Target, a MoaD/ThiS family protein from a Dehalococcoidia bacterium: MLNAACVDSEGLVEKNVKVKLPLLLRKFAGGQEVVEVAGYDITECLGNLTAQFPGLRRWLFTKQGEVATYVRLFINRRQASVDAELKDGDELLILIAVSGG

Starting nanobody: QVKLEESGGGSVQTGGSLRLTCAASGRTDNILVMGWFRQAPGKEREFVSGISINYGRTGYADSVKGRFTISRDNAKNTVDLQMNSLKPEDTAIYYCAALVRVNDEDRTRLMKYWGQGTQVTVSS

A model of the two together, with the target as the first chain:
């Protein structure tokens, strides 16, 4: 079976997710555009991502531990909430909304 | 590298119980998920149960919910599958699997590792 994960979509276990980083943040992940992380939902994926690359944390999370309001998240090109459930092989695109001021 | 070794398989009558253990060795600090798959003769391998190593979150295939329980022991790097109320349909080779973070050159990737499998046979 091609790339069958040890996790199915009905389970509560973590999925293999491809996180695509915006150019601004890649320096905090060793220059990588795409980083594979595990997670059940987006919140867990971001937590695991920032545990691996601590420099990303202050960009993605507030001091209270919430995802910063300027962070926009997409799963497979669709905007997603932080509670969205993930499937193996999903792409999580992170964008930083940089506006004047 | 990560090496997975299963134990606890065997034969039991319908309604019986078995406990499988998967022991991980090698570079175990990057294991993110461990779990169990099974393959019966003439069938495709199917997911049975999994557990997130850091968060403890568990998942089960519908066919085993309420009968199987997965647990972890981070100190021993083991994951157990307690199988109760076994049925002939549970007869299969059970494989341990792990999802492991690997840094390959300049890329952070996840790799899946498998054990060699352990036979579980449930007779009528």
């Amino acid at each position: 079976m091609l790339n069958a994960a040890c996790v199915d979509s009905e389970g509560l276990v973590e999925k293999n997710v491809k996180v695509k980083l915006p150019l601004l943040l890649r320096k905090f992940a060793g220059g990588q555009e795409v980083v594979e992380v595990a997670g059940y939902d987006i919140t867990e994926c971001l937590g695991n991502l920032t545990a691996q690359f601590p420099g990303l944390r202050r960009w993605l999370f507030t001091k209270q531990g919430e995802v910063a309001t300027y962070v926009r998240l997409f799963i497979n090109r669709r905007q997603a909430s932080v509670d969205a459930e993930l499937k193996d092989g999903d792409e999580l695109l992170i964008l930083i909304a940089v506006s004047g001021g | 590298q990560v090496k997975l070794e299963e134990s606890g398989g065997g034969s039991v009558q319908t309604g019986g119980s078995l406990r499988l253990t998967c022991a991980a060795s090698g570079r175990t600090d990057n294991i993110l998920v461990m779990g169990w798959f099974r393959q019966a003769p003439g069938k495709e391998r199917e997911f049975v149960s999994g557990i997130s190593i850091n968060y403890g979150r568990t998942g089960y295939a519908d066919s085993v919910k309420g009968r199987f329980t997965i647990s972890r022991d981070n100190a021993k790097n083991t994951v157990d599958l307690q199988m109760n109320s076994l049925k002939p349909e549970d007869t299969a080779i059970y494989y341990c699997a792990a999802l492991v973070r690997v840094n390959d050159e300049d890329r952070t990737r996840l790799m899946k590792y498998w054990g060699q499998g352990t036979q579980v046979t449930v007779s009528s």

The site spans the target's helical residues T43, E44, G47, N48 and Q52, strand residues K15, N16 and V35 to A38, and loop residues E10 to E14, Q32, Y40 and F53. Every structure and binding outcome here is predicted, not measured. Numbering is sequential along each chain, rather than by an antibody scheme. Each candidate edits the template, the best binder so far.

Problem. CDR2's Y55 packs against target E44 and N48, hydrogen-bonding to N48, while G59 grazes target V13. Would Y55K with G59I be a predicted step backward?

Solution. Yes, modelled binding worsens. No reliable pose emerges, so neither edit can be singled out.

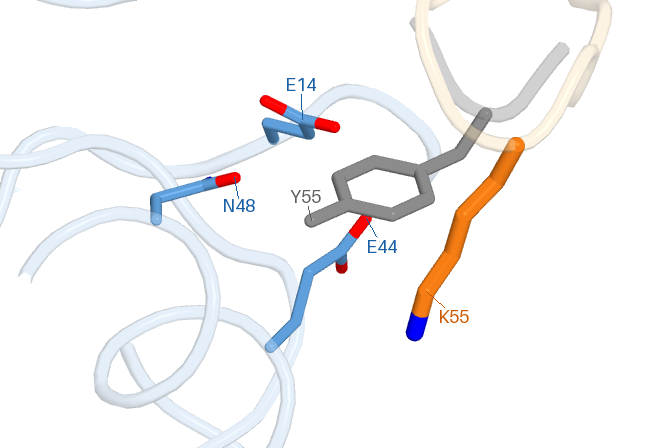
Y55K beside target E14, E44 and N48, with the old side chain gray, the new orange and target residues blue. The close-ups each come from a single predicted structure, whose polar contacts are dashed; the text goes by what most predictions agree on, which may be fewer bonds.

Problem. Y55R replaces the same tyrosine. In CDR3, A97T alters a residue without steady contact, and T108I one that hydrogen-bonds to target Q32 and E36 and touches V35. What is the expected affinity change?

Solution. A decrease, with no dependable pose. Losing the ring or the threonine hydroxyl could contribute.

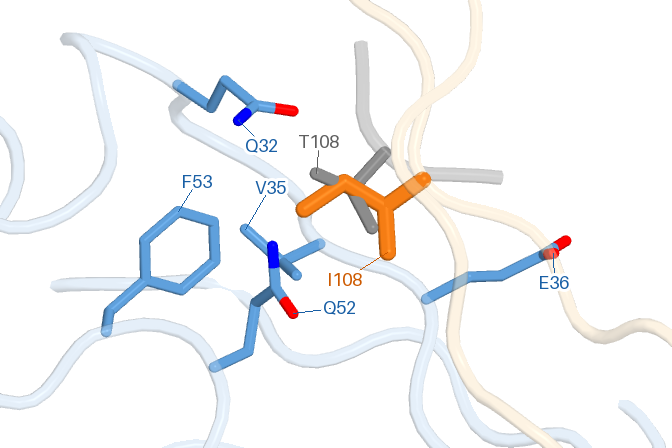
T108I with target Q32, V35, E36, Q52 and F53.

Problem. CDR3's N103 only brushes target Q52. For N103T, indicate the direction of any predicted change in binding.

Solution. Downward, and the pose becomes uncertain. So faint a contact does not explain the loss.

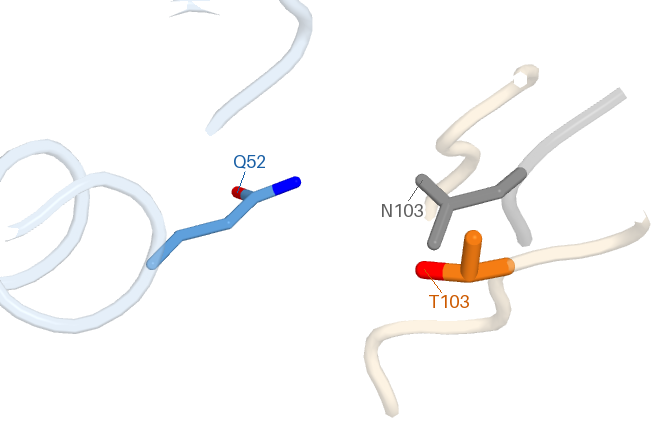
N103T near target Q52.

Problem. CDR2's N54 has no steady partner, CDR3's R101 packs and hydrogen-bonds with target Q52, and N103 brushes it. Should I expect N54L, R101Q and N103T to leave binding intact, or change it?

Solution. Change it, greatly for the better in the model. L54 covers target G47 and N48, while Y55 leaves N48. Q101 keeps touching Q52 and hydrogen-bonds to the target's E36 backbone. T103 remains peripheral. Since N103T alone hurts, the leucine's packing or the glutamine's bond probably helps, though neither is isolated. All three edits enter the template.

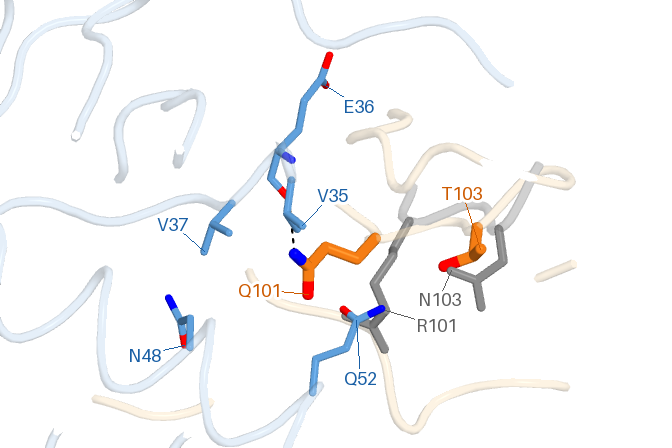
R101Q and N103T with target V35, E36, V37, N48 and Q52.

Problem. In CDR2, S52 hydrogen-bonds and packs with target E14, while I51 and G59 skim target V13. Would I51M, S52G and G59L set predicted binding back?

Solution. Yes, severely, leaving no trustworthy pose. Glycine lacks the hydroxyl suited to E14, but the other edits may share responsibility.

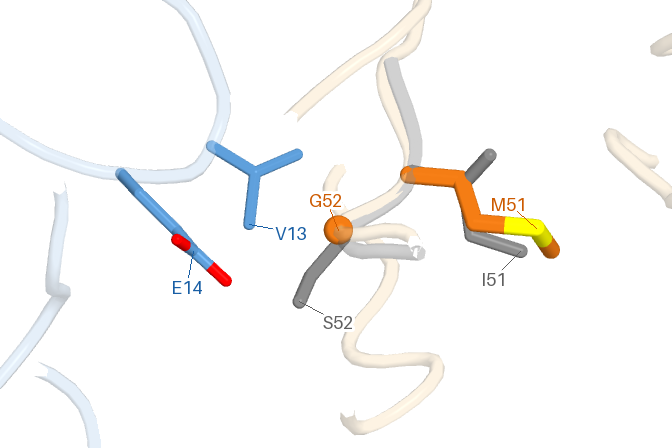
S52G and I51M near target V13 and E14.

Problem. CDR1's L32 rests against target A38 and N48. What affinity change is expected for L32N?

Solution. None to speak of. Asparagine keeps both neighbours and hydrogen-bonds to the A38 backbone, but L54 loses target N48 and L110 loses packing against target E36. Gains and losses may cancel, and the template stays.

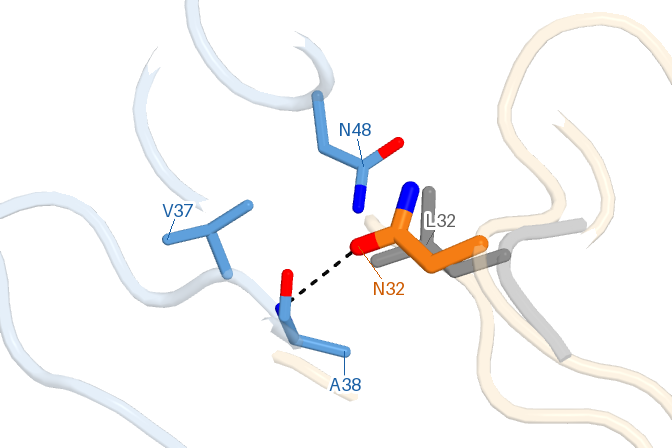
L32N with target V37, A38 and N48.

Problem. CDR1's G35 grazes target L12, and CDR3's L99 grazes L12 and A38. Binder K112 forms a salt bridge with target D8 and bonds to the E10 backbone. Which way does modelled binding move with G35R, L99Y and K112S?

Solution. Sharply downward, without a credible pose. Crowding near L12 or the missing salt bridge could be responsible.

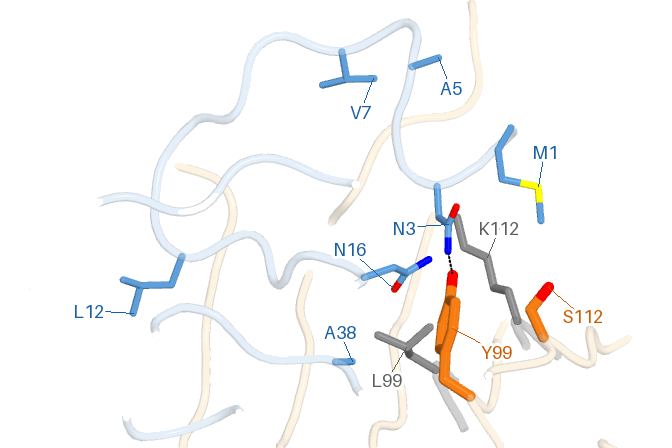
K112S and L99Y with target residues including V7, L12, N16 and A38.

Problem. CDR1's V33 packs against target L12 and E14. Should I expect V33A to preserve binding or alter it?

Solution. Alter it, for the better by prediction. Alanine only brushes those residues, while binder L99 reaches E14 and K112 gains contacts with target D8. A smaller side chain may let its neighbours settle against this target loop. V33A joins the template.

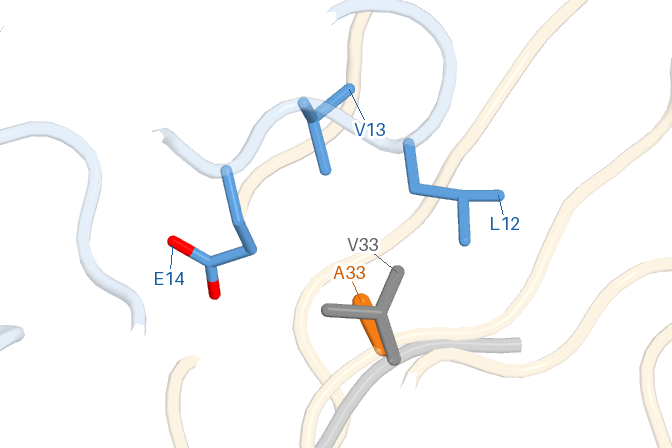
V33A beside target L12, V13 and E14.

Problem. Binder A33 now lightly touches target L12 and E14. Would A33H be a step backward in the model?

Solution. Yes, a large one. Histidine packs against E14, but framework F37 loses target G11 and L12, and L99 loses E14. The ring probably holds the target loop away, consistent with this position preferring alanine to valine.

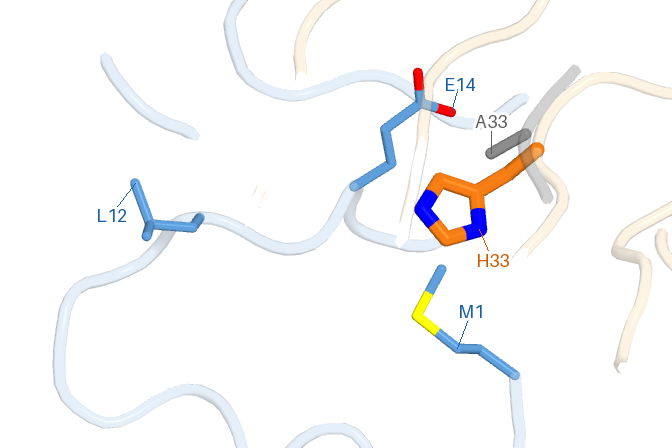
A33H with target M1, L12 and E14.

Problem. In this template, Y55 lies against target E44. What is the expected affinity change for Y55H?

Solution. A large decrease, with no reliable pose. This isolated edit suggests that a smaller, more polar ring cannot replace tyrosine against the helix.

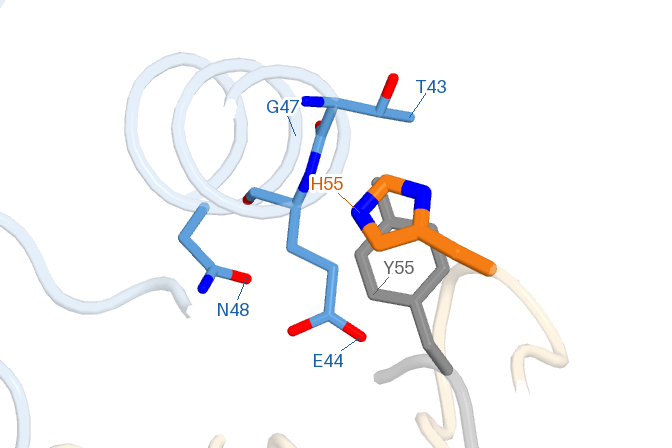
Y55H near target T43, E44, G47 and N48.

Problem. Binder L32 touches target A38 and N48. T108 hydrogen-bonds to target Q32 and E36 and packs against V35 and F53. For L32R with T108N, indicate the predicted direction of binding.

Solution. Downward. Both new residues hydrogen-bond to target Q52, but N108 gives up V35 and the backbone pairing with E36. The new bonds may not repay a loosened hold on the strand, though the edits are not separated. The template stays.

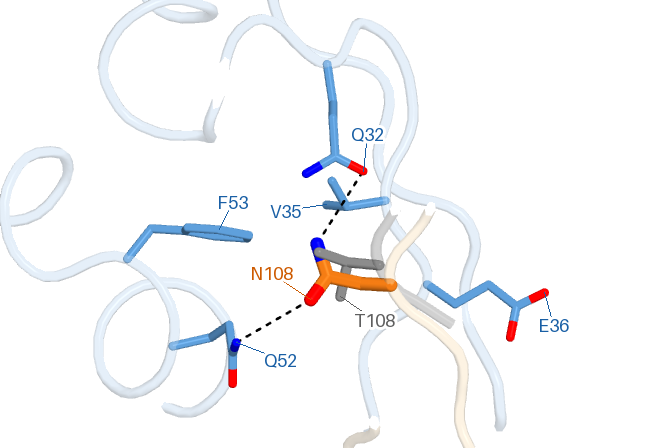
T108N with target Q32, V35, E36, Q52 and F53.

Problem. L32 still contacts target A38 and N48, and CDR3's D106 skims target G30 and Q32. Should I expect L32N with D106G to leave binding intact?

Solution. No, predicted binding improves. N32 again bonds to the target's A38 backbone, Q101 gains target V37, and G106 barely meets the target. L32N was neutral earlier, so removing a charge or freeing the loop with glycine may help. However, the template has since gained A33, leaving the credit uncertain. Both edits are kept.

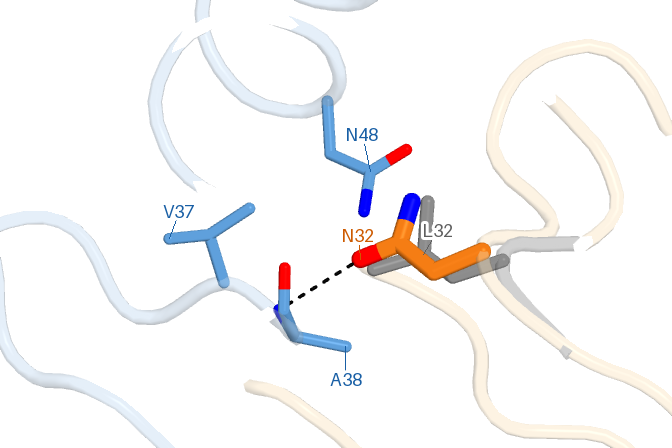
L32N beside target V37, A38 and N48.

Problem. CDR2's T58 grazes target V13, and T108 retains its contacts with target Q32, V35, E36 and F53. CDR3's L110 packs against target N16, V37 and A38, its backbone bonding to E36. Would T58V, T108V and L110V be a modelled step backward?

Solution. Yes, a large one. V58 still grazes V13 and the valines in CDR3 keep the backbone bonds. But V108 loses the side-chain bond to Q32 and contact with F53, V110 no longer reaches A38, and binder N32 loses its bond there. Backbone pairing alone seems insufficient.

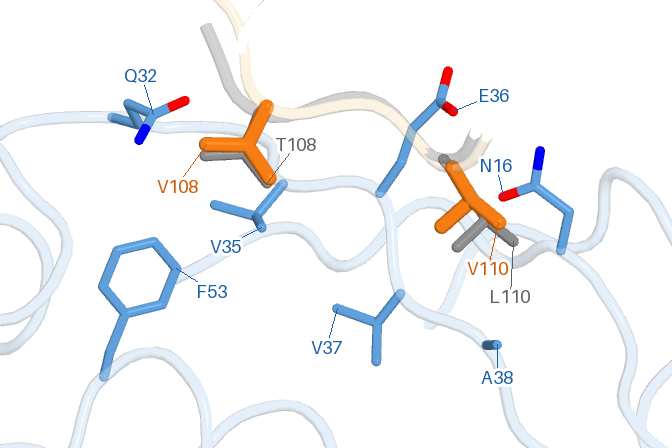
L110V and T108V with target N16, Q32, V35 to A38 and F53.

Problem. Binder G35 brushes target L12, G106 brushes target Q32, and CDR3's R109 packs against target E36. What affinity change is expected from G35V, G106H and R109Y?

Solution. A large decrease, with no convincing pose. Both glycines acquire side chains and a positive charge beside E36 disappears, any of which might matter.

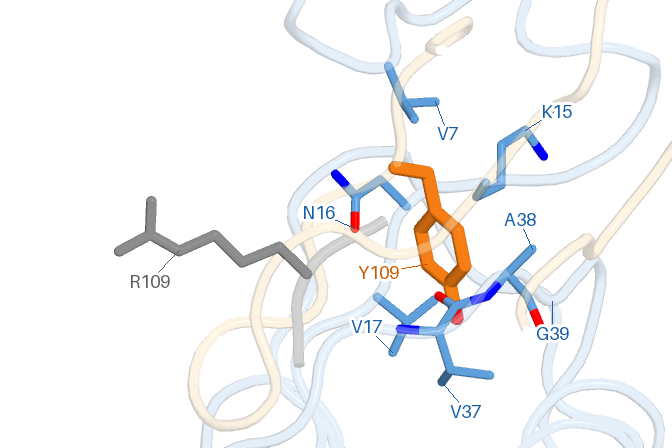
R109Y, with the variant laid onto the earlier design's pose, near target K15, N16, V37 and A38.

Problem. S52 hydrogen-bonds to target E14. Y55 now lies along target T43, E44 and G47, bonding to the T43 backbone. For S52R with Y55Q, which way does predicted binding go?

Solution. Steeply downward, and the pose shifts. R52 forms a salt bridge with E44 and contacts target V13 and Y40, while Q55 bonds to target D41. Binder N32 loses target A38. These attractive new pairings apparently come at the expense of the original fit.

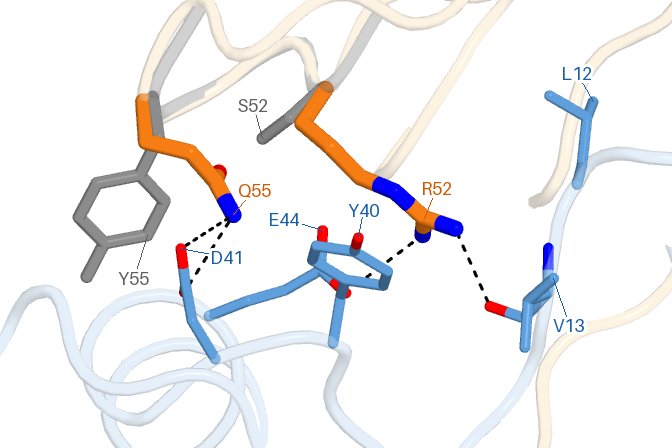
S52R and Y55Q, with the old binder laid onto the new pose, near target V13, Y40, D41 and E44.

Problem. L54 covers target G47, and L99 packs against target G11 and L12. Should I expect L54I with L99Y to maintain binding or change it?

Solution. Change it, much for the worse in the model. I54 touches target N48 instead. Y99 spreads across target V7, G11, L12, E14 and A38 and bonds to the L12 backbone, yet binder A97 loses L12 and R57 loses its bond to target V13. The larger ring may displace its neighbours, although L54I could also contribute.

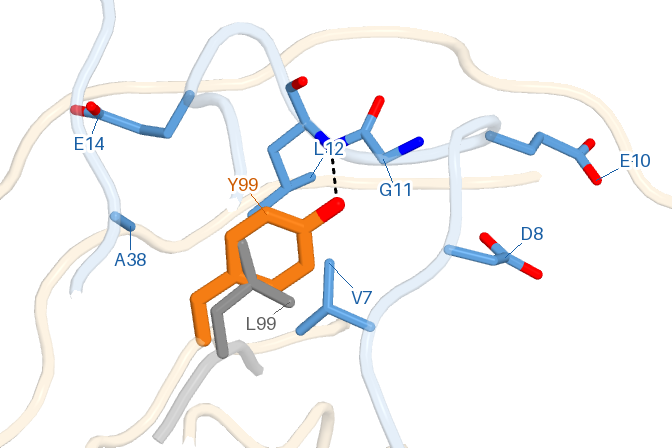
L99Y with target V7, G11, L12, E14 and A38.

Problem. Binder A33 packs against target E14, and S52 hydrogen-bonds to it. Would A33W with S52L be a predicted step backward?

Solution. Yes, a large one, with a shifted pose. W33 touches E14 and bonds to target Y40, while L52 lies against target A38 to Y40 and E44. Binder R57 loses its salt bridge to E14, and F37 loses target L12. Bulk again seems to disrupt the fit around E14.

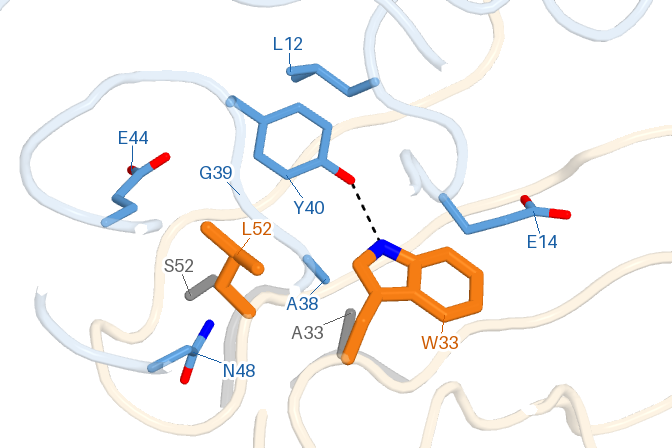
S52L and A33W with target L12, E14, A38, Y40 and E44.

Problem. Binder N32 bonds to the target's A38 backbone, A33 touches target E14, and Y55 bonds to the target's T43 backbone. What is the expected affinity change for N32Q, A33V and Y55F?

Solution. A large decrease, and the pose moves. Glutamine preserves the A38 bond and valine still touches E14, but phenylalanine, lacking a hydroxyl, loses T43 while keeping target E44 and G47. That loss and the return of the less favored valine are plausible causes.

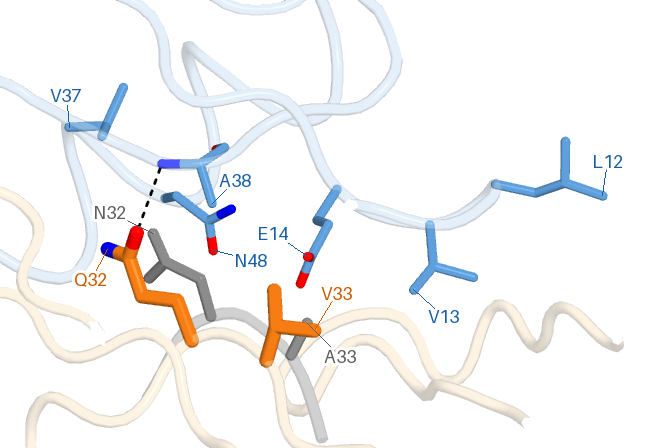
N32Q and A33V with target L12, E14, A38 and N48.

Problem. L99 rests against target G11 and L12. For L99K, indicate the direction of any predicted change in binding.

Solution. Downward. Lysine keeps L12, touches target A38, and bonds to target N16 and the E14 backbone. Meanwhile S52 and R57 lose their polar links to E14. As with tyrosine here, reaching farther seems to disturb existing partnerships.

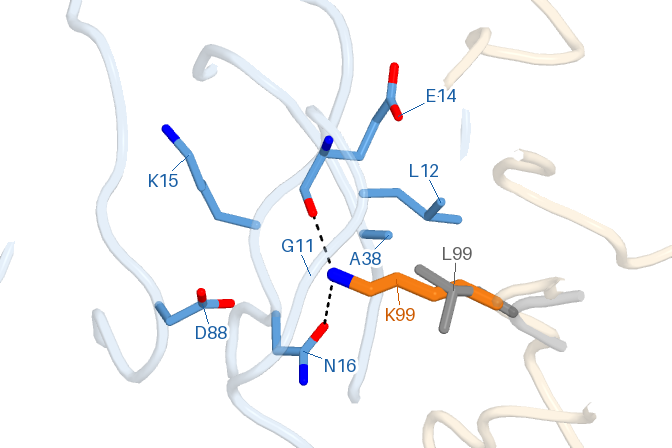
L99K with target G11, L12, E14, N16 and A38.

The best design carries L32N, V33A, N54L, R101Q, N103T and D106G. It has a confidently modelled interface and is predicted to bind far better than the starting nanobody.

Final sequence: QVKLEESGGGSVQTGGSLRLTCAASGRTDNINAMGWFRQAPGKEREFVSGISILYGRTGYADSVKGRFTISRDNAKNTVDLQMNSLKPEDTAIYYCAALVQVTDEGRTRLMKYWGQGTQVTVSS

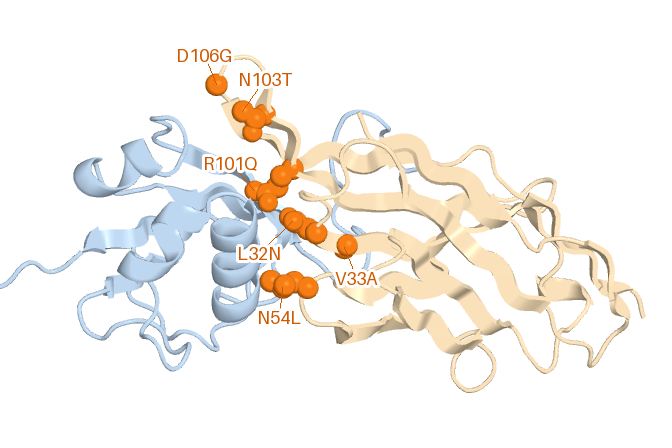
The final complex, with the target pale blue, the binder pale orange and side chains that differ from the start as orange spheres.

The predictions favor a binder that holds the target's loop, strand and helix together. At the loop, target L12 takes hydrophobic packing from binder F37, F47, A97 and L99. Target E14 suits a small alanine at binder position 33, a serine hydroxyl at 52 and a salt bridge from R57, which also pairs with target E44.

Along the target strand, the favored arrangement has binder N32 and Q101 bonding to exposed backbone, T108 pairing with E36 while its hydroxyl reaches target Q32, and L110 covering V37 and A38. Against the helix, it has leucine at 54 over target G47 and tyrosine at 55 supplying both a ring and a hydroxyl. Several of these preferences rest on combined edits and remain tentative.

The predictions discourage bulk at binder position 33, replacing Y55 or S52, and longer side chains at 99. Extra contacts are a poor trade when they displace those already holding the binder in place.